# Substitutions in a minibinder against cyclic pyranopterin monophosphate synthase

A lysine stands out on this face of cyclic pyranopterin monophosphate synthase from Campylobacter jejuni, placing a positive charge at the end of a hydrophobic helical patch, beside an exposed β-strand. The binder is a 65-residue miniprotein. All structures and binding effects here are predictions from modelled interfaces, not measurements.

Target sequence: MKLSHLDEKNHPKMVDVSDKNITSRIATASGMIYMSQEAFDVIKNNTAKKGPVLQTAIIAAIMGAKKTSEIIPMCHPLMLSKVETNIVEFVKECAFKLIVTVKCEGKTGVEMEALSGVSIGLLTIYDMIKAIDKSMRITDIVLESKEGGKSGKFVRS

Starting binder: GVTYEVLRGTIDYNAVDEDGNPVSHFVMTRYRVTEDDDGDDVEITPLKSLEVLVNDDDLWNYPNF

Folding the sequences together gives this model.
Amino acid sequence: MKLSHLDEKNHPKMVDVSDKNITSRIATASGMIYMSQEAFDVIKNNTAKKGPVLQTAIIAAIMGAKKTSEIIPMCHPLMLSKVETNIVEFVKECAFKLIVTVKCEGKTGVEMEALSGVSIGLLTIYDMIKAIDKSMRITDIVLESKEGGKSGKFVRS
Amino acid sequence: GVTYEVLRGTIDYNAVDEDGNPVSHFVMTRYRVTEDDDGDDVEITPLKSLEVLVNDDDLWNYPNF
């Protein structure tokens, strides 16, 4: 997959505060939603009755990442610095992949925020299209990578 | 080759406006991605882009993209 070509290049310049005690924490998670050809076409052509599905899912993913501590009991509130969501279409499979990257300056990792963002974004797609396809399948919600902690970088193989 | 689309939305919470007030900077861009048959060449073409300064929950108020 070539989504790395989309990372970082199209974002406003982030103010990098080079304080020696501030650790940049970053995590990326992803997940899939599979559906019928009819549901896929409605989303791809942006003709859903409830509005723009993919745009709404991006916003929901951002909100899900921010609100993780409200739902996941062992997560504390974090001041996120950046949330990026990419939604990739898989035309042959009638599927979309959500990829959420979360960044925070602090002492706690953001993998749960990334996973929560993916989860809420995918549920939003389901909710908006369920009148057309109740058999959609959300699968493969996984942590892809994390870095910035003392234990070093994790990358899914 | 394979051609597909990506919709990217990015919010940056470290932005400030002209007066120094904290704002969130949101960019949404639709891309077309074309990969050649051997996967070595990837062409990424922006199709449409939106850039706004927002307060936290105003993200829902954008037009259909």

The binder's first strand pairs with the exposed strand, its residues 5, 7, 9, 11 and 13 forming backbone hydrogen bonds with target Glu89, Ile87, Thr85, Val83 and Ser81, respectively. Binder Leu7, Ile11, Phe26, Met28, Leu59 and Trp60 cover the helical patch, and binder Asp56 forms a salt bridge with the lysine, target Lys66.

## Variant 1: P63V

Binder Pro63, in the C-terminal loop, hydrogen-bonds through its backbone to target Gln55. Under P63V, interaction with the target is predicted to be favoured, and this variant becomes the running best. Val63 exchanges that bond for packing against target Pro52, while binder Leu7 and Phe65 settle against target Gln55. Removing proline's backbone constraint may let the loop fit better.

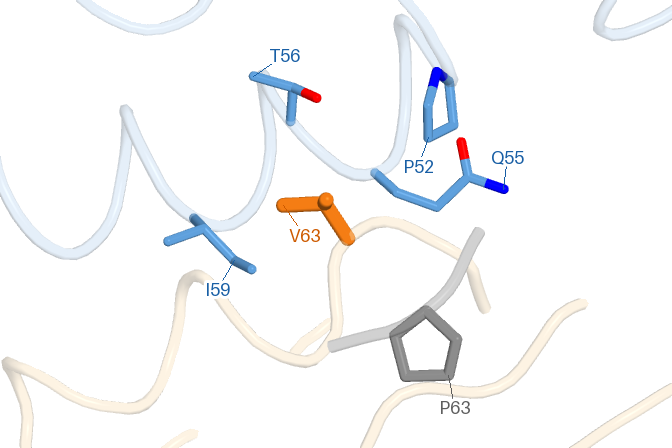
P63V near target Pro52, Gln55, Thr56 and Ile59 (blue), with the old side chain gray, the new one orange and the old binder superposed on the new pose. In every panel, a dashed line is a polar contact in that particular model; some don't hold up in repeat predictions, and the text doesn't count them.

## Variant 2: E5R, V54A

Binder Glu5 pairs with the backbone of target Glu89, bringing like charges together; Val54, in the third strand, has no stable target contact. Computed target engagement is comparable to the running best, which is retained. Arg5 forms a salt bridge with target Glu89 and a hydrogen bond to the backbone of target Lys44. Binder Arg8 loses its bridge to target Glu84, however, and the new contacts appear to add little.

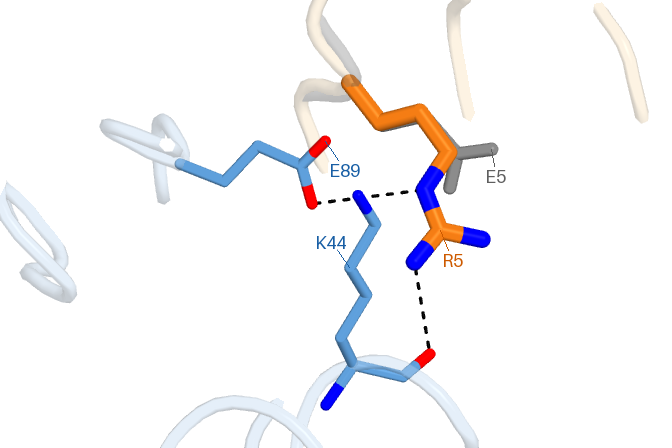
E5R with target Lys44 and Glu89.

## Variant 3: E5R, V16E

Binder Glu5, beside target Glu89, is now replaced along with Val16, a first-strand residue outside the interface. The takeaway is that predicted binding holds steady, and the pair is not adopted. Arg5 again bonds to target Lys44 and Glu89, but binder Arg8, Met28 and Asp56 each lose some packing, possibly offsetting any benefit.

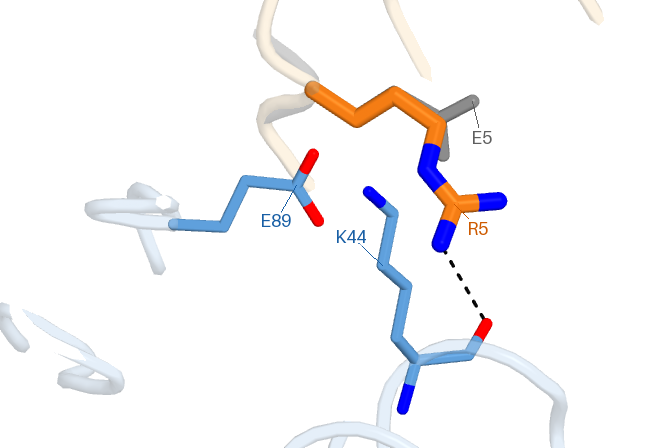
E5R beside target Lys44 and Glu89.

## Variant 4: E5R, N14V, V16E, R30L

The same pair is joined by substitutions at binder Asn14 (first strand) and Arg30 (second strand), which graze target Ser81 and Gln55, respectively. With all four, affinity is expected to increase slightly, giving a new running best. Arg5 makes its salt bridge, whereas Val14, Glu16 and Leu30 have no lasting contacts. Binder Asp12 gains packing on target Lys82. Since E5R with V16E is neutral, the gain may involve the added substitutions or the combination, but none is isolated.

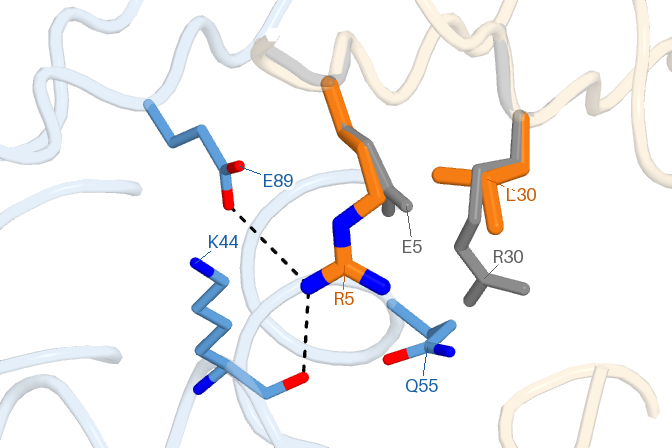
E5R and R30L with target Lys44, Gln55 and Glu89.

## Variant 5: I11Y, P22K, N64V, F65K

Binder Ile11, on the pairing strand, rests against target Ile62, Lys66 and Val83. Binder Pro22 and Asn64 brush target Met79 and Pro52, respectively, and the terminal Phe65 packs against and hydrogen-bonds to target Gln55. Under this variant, interaction is predicted to be disfavoured, and it is discarded.

Tyr11 keeps its backbone bond but trades packing on target Val83 for Met63. Lys22 and Val64 tighten the light contacts, while Lys65 leaves target Gln55. Crowding at position 11 or loss of the terminal ring could be responsible.

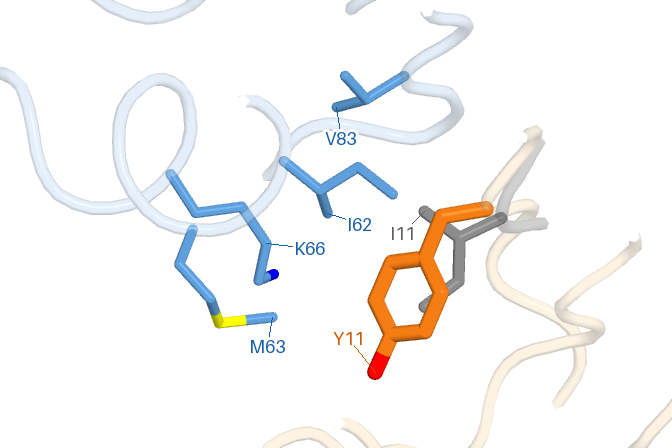
I11Y with target Ile62, Met63, Lys66 and Val83, the old binder superposed on the new pose.

## Variant 6: Y13V, S24N

Binder Tyr13 contacts target Met79 and Ser81, and Ser24, in the second strand, only just reaches target Lys66. Modelled target engagement is slightly improved, and both substitutions enter the running best. Val13 gives up target Met79 but stays paired with Ser81, and Asn24 hydrogen-bonds to target Lys66. Valine's preference for strands and the longer reach of asparagine may each help.

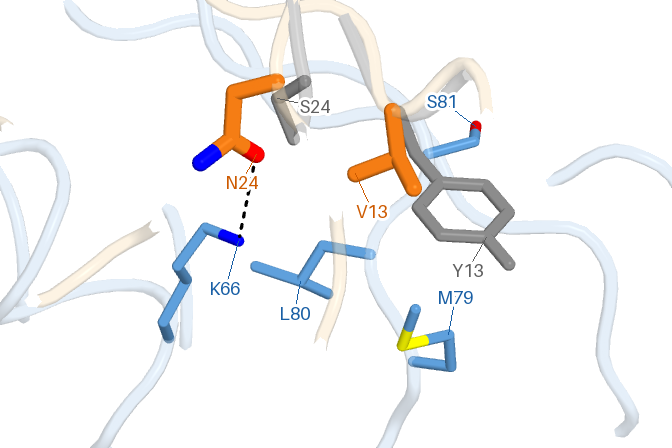
Y13V and S24N with target Lys66, Met79, Leu80 and Ser81.

## Variant 7: D37E, D40K, E51D, N55H

Binder loop residues Asp37, Asp40 and Asn55 and third-strand Glu51 all lack stable target contacts. In sum, predicted binding holds steady, and the running best stands. The replacements also stay off the interface, which probably explains their neutrality.

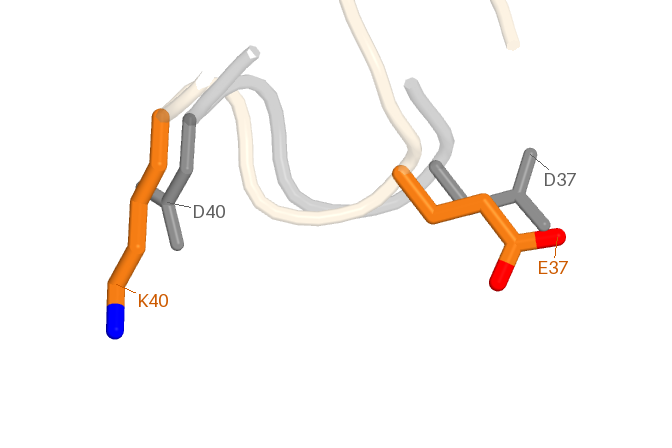
D37E and D40K, with no target residue near enough to draw.

## Variant 8: D56I

Asp56, in the binder helix, packs against target Met63 and Lys66 and forms a salt bridge with the latter. In the event of D56I, affinity is expected to stay put, so aspartate is retained. Ile56 keeps both packing contacts without the charge, suggesting that the bridge is dispensable or that nonpolar contact compensates.

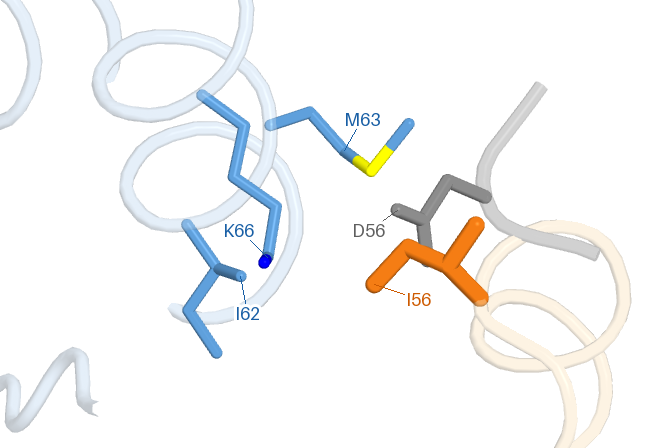
D56I with target Ile62, Met63 and Lys66.

## Variant 9: W60I

Trp60, also in the binder helix, lies on target Ile59 and Ala60. Under W60I, interaction is predicted to be essentially unaffected, and the substitution is not kept. The smaller Ile60 only skims target Ile59, but binder Phe26 and Leu59 now pack against that residue, perhaps making up for the missing ring.

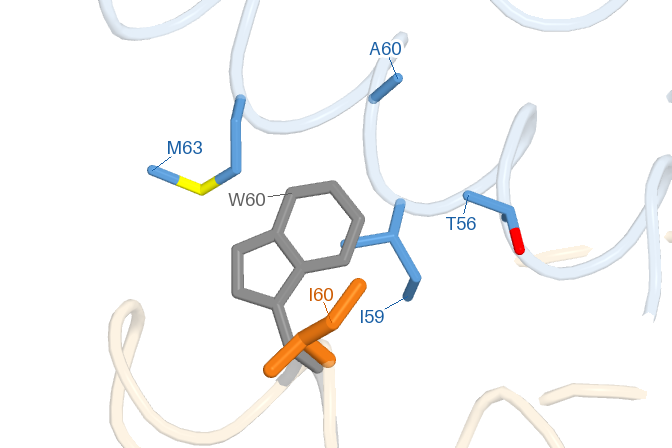
W60I with target Thr56, Ile59, Ala60 and Met63.

## Variant 10: V63Y

Binder Val63 sits against target Pro52. With V63Y, computed engagement is comparable to the running best, and valine stays. Tyr63 contacts the same proline, so the larger side chain apparently finds nothing further to grip.

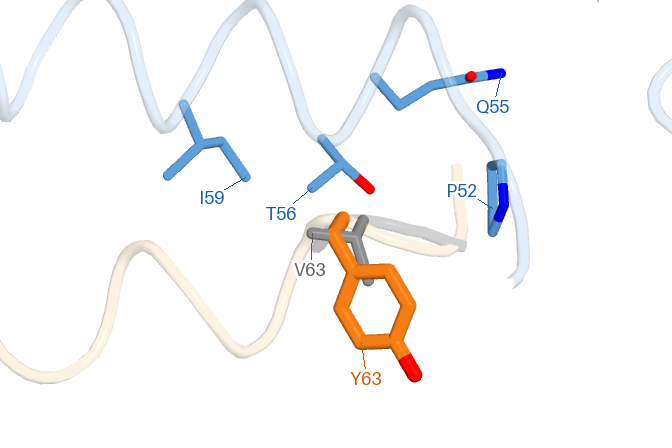
V63Y with target Pro52, Gln55, Thr56 and Ile59.

## Variant 11: V13Y, D57S

Binder Val13 pairs with and packs against target Ser81, while Asp57 in the binder helix has no stable target contact. The upshot is that modelled binding holds steady, and neither substitution is adopted. Tyr13 keeps the backbone bond and regains target Met79, but binder Asn24 loses its bond to target Lys66. Such gains and losses may cancel.

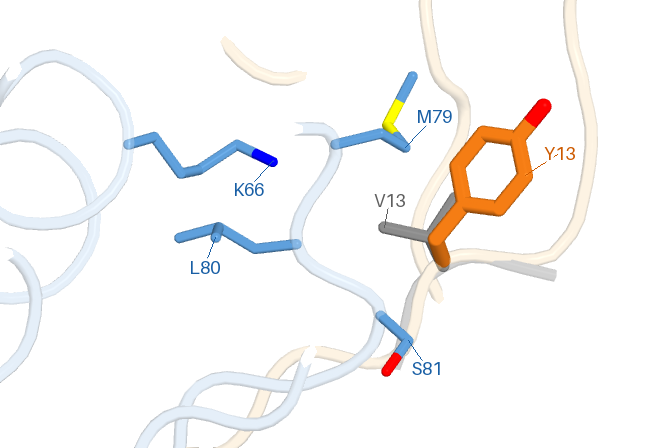
V13Y with target Lys66, Met79, Leu80 and Ser81.

## Variant 12: R5E, A15S, E51D, D57S

Binder Arg5 bonds to target Lys44 and Glu89, whereas binder Ala15, Glu51 and Asp57 lie off the interface. With these substitutions, affinity is expected to stay about level, leaving the running best in place. Glu5 loses the salt bridge and the Lys44 bond but preserves backbone pairing with target Glu89, which may matter more. The other replacements make no steady contact.

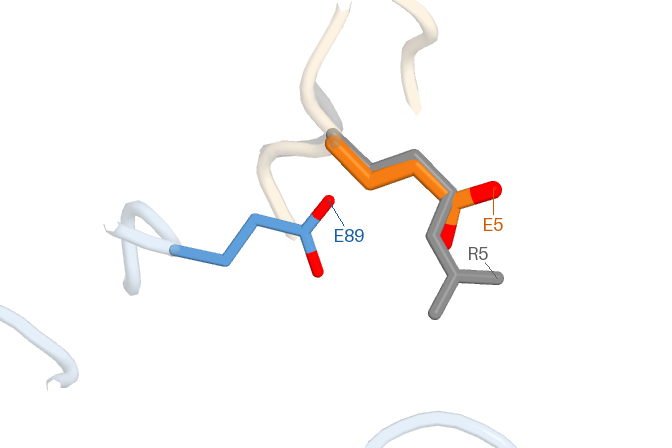
R5E with target Glu89, the old binder superposed on the new pose.

## Variant 13: P22A

Binder Pro22, in the second strand, lightly touches target Lys66 and Met79. Under P22A, interaction is predicted to be largely unaffected, and proline is retained. Ala22 keeps only the faint contact with target Lys66, consistent with a peripheral role.

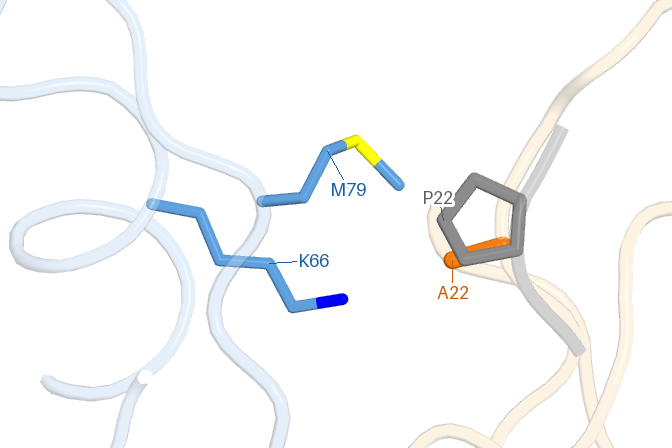
P22A with target Lys66 and Met79.

## Variant 14: G9E, V13Y

Binder Gly9 hydrogen-bonds to target Thr85 midway along the paired strands, and Val13 pairs with target Ser81. Computed engagement is greatly reduced relative to the running best, and the variant is dropped. No reliable bound arrangement emerges, so new contacts cannot be assigned. Because Tyr13 is tolerated in variant 11, G9E is the likelier cause. Position 9 should face the same way as binder Leu7 and Ile11, which would push a charged side chain toward the hydrophobic patch.

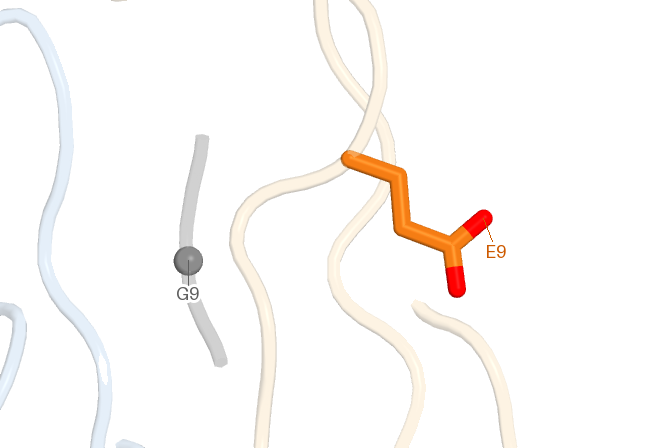
G9E, with the old binder superposed on the new pose and no target residue near enough to draw.

## Variant 15: V63N

Binder Val63, the loop's contact with target Pro52, becomes a polar residue. On balance, predicted binding holds steady, and valine is kept. Asn63 instead packs against and hydrogen-bonds to target Thr56, and binder Trp60 shifts from target Ile59 and Ala60 to Thr56. One set of contacts seems to replace the other.

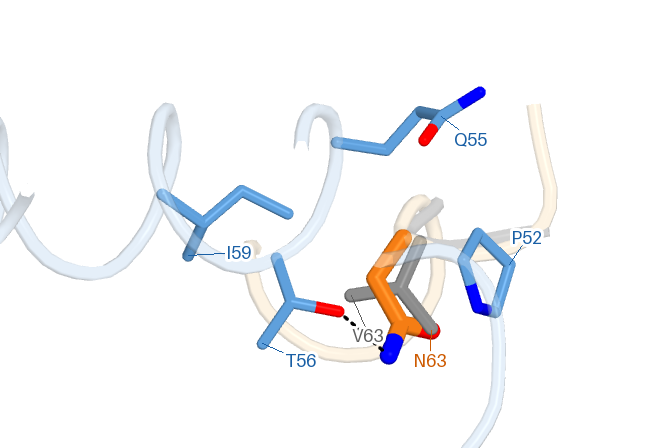
V63N with target Pro52, Gln55, Thr56 and Ile59.

## Variant 16: V63F

Here phenylalanine replaces binder Val63 against target Pro52. In the event of V63F, affinity is expected to decrease slightly, and the running best is unchanged. Phe63 still packs against the proline, and the contacts do not explain why it fares less well than tyrosine.

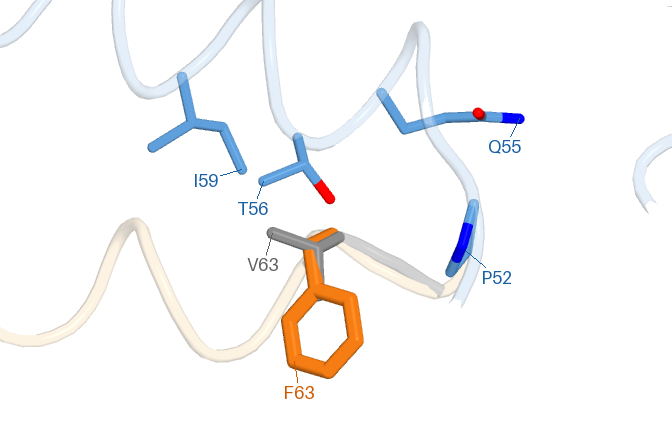
V63F with target Pro52, Gln55, Thr56 and Ile59, the old binder superposed on the new pose.

## Variant 17: R5E

Binder Arg5, which bonds to target Lys44 and Glu89, is reverted alone. Under R5E, interaction is predicted to be essentially unaffected, and arginine remains. Glu5 restores the like-charge pair with target Glu89 but keeps the backbone bonds, implying that charge at this position matters little.

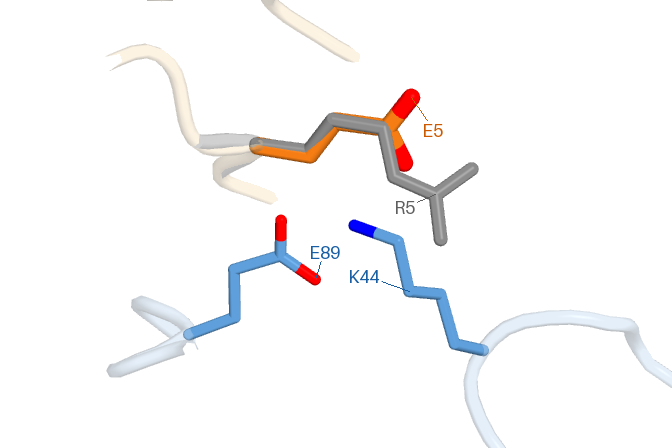
R5E with target Lys44 and Glu89.

## Variant 18: T10M, V13W, P22I, F26P

In the binder's first strand, Thr10 contacts target Lys82 and Glu84, and Val13 pairs with target Ser81. In its second, Pro22 grazes target Lys66 and Met79, and Phe26 grazes target Ile59 and Ile62. Modelled engagement is sharply reduced, and the variant is rejected. The binder cannot be placed with confidence. Proline lacks a backbone NH and could disrupt the sheet at position 26, but the other three substitutions cannot be excluded.

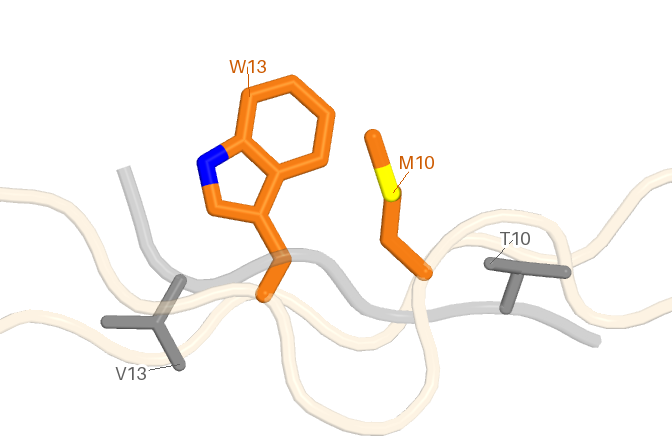
V13W and T10M, with the old binder superposed on the new pose and no target residue near enough to draw.

## The combined design: E5R, Y13V, N14V, V16E, S24N, R30L, P63V

The overall best is variant 6, which inherits the substitutions of variants 1 and 4 and is predicted, with a confidently modelled interface, to bind far better than the start.

Final binder: GVTYRVLRGTIDVVAEDEDGNPVNHFVMTLYRVTEDDDGDDVEITPLKSLEVLVNDDDLWNYVNF

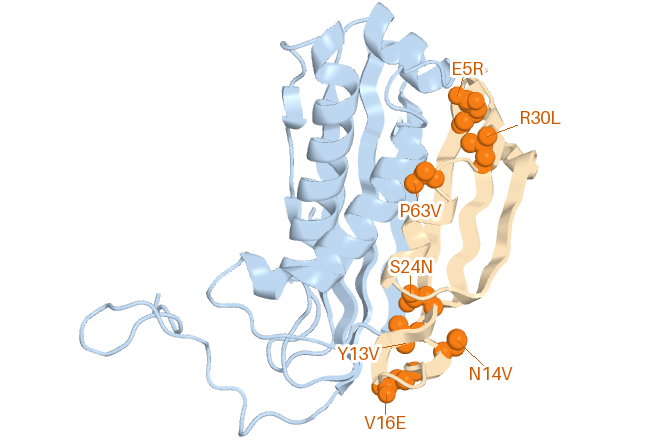
The final complex, with the target pale blue, the binder pale orange and side chains that differ from the start as orange spheres.

## What the target wants from a binder

The predictions favour a strand whose backbone, at binder positions 5 to 13, pairs with target Glu89 to Ser81. The best design has aliphatic Leu7 and Ile11 against the target helix and glycine between them. The ends are more permissive, accepting arginine or glutamate at position 5 and valine or tyrosine at 13.

Binder Met28, Trp60 and Phe65 add nonpolar cover along target Gln55 to Ala60, while binder Asn24 and Asp56 offer polar partners to target Lys66, although isoleucine does about as well at 56 or 60. At position 63 the predictions favour valine over proline, with tyrosine and asparagine comparable to valine and phenylalanine slightly behind.

They argue against glutamate at 9 and, less certainly, proline at 26, tyrosine at 11 and lysine at 65, each seen only alongside other substitutions. An extra salt bridge or a larger ring does not by itself promise better predicted binding.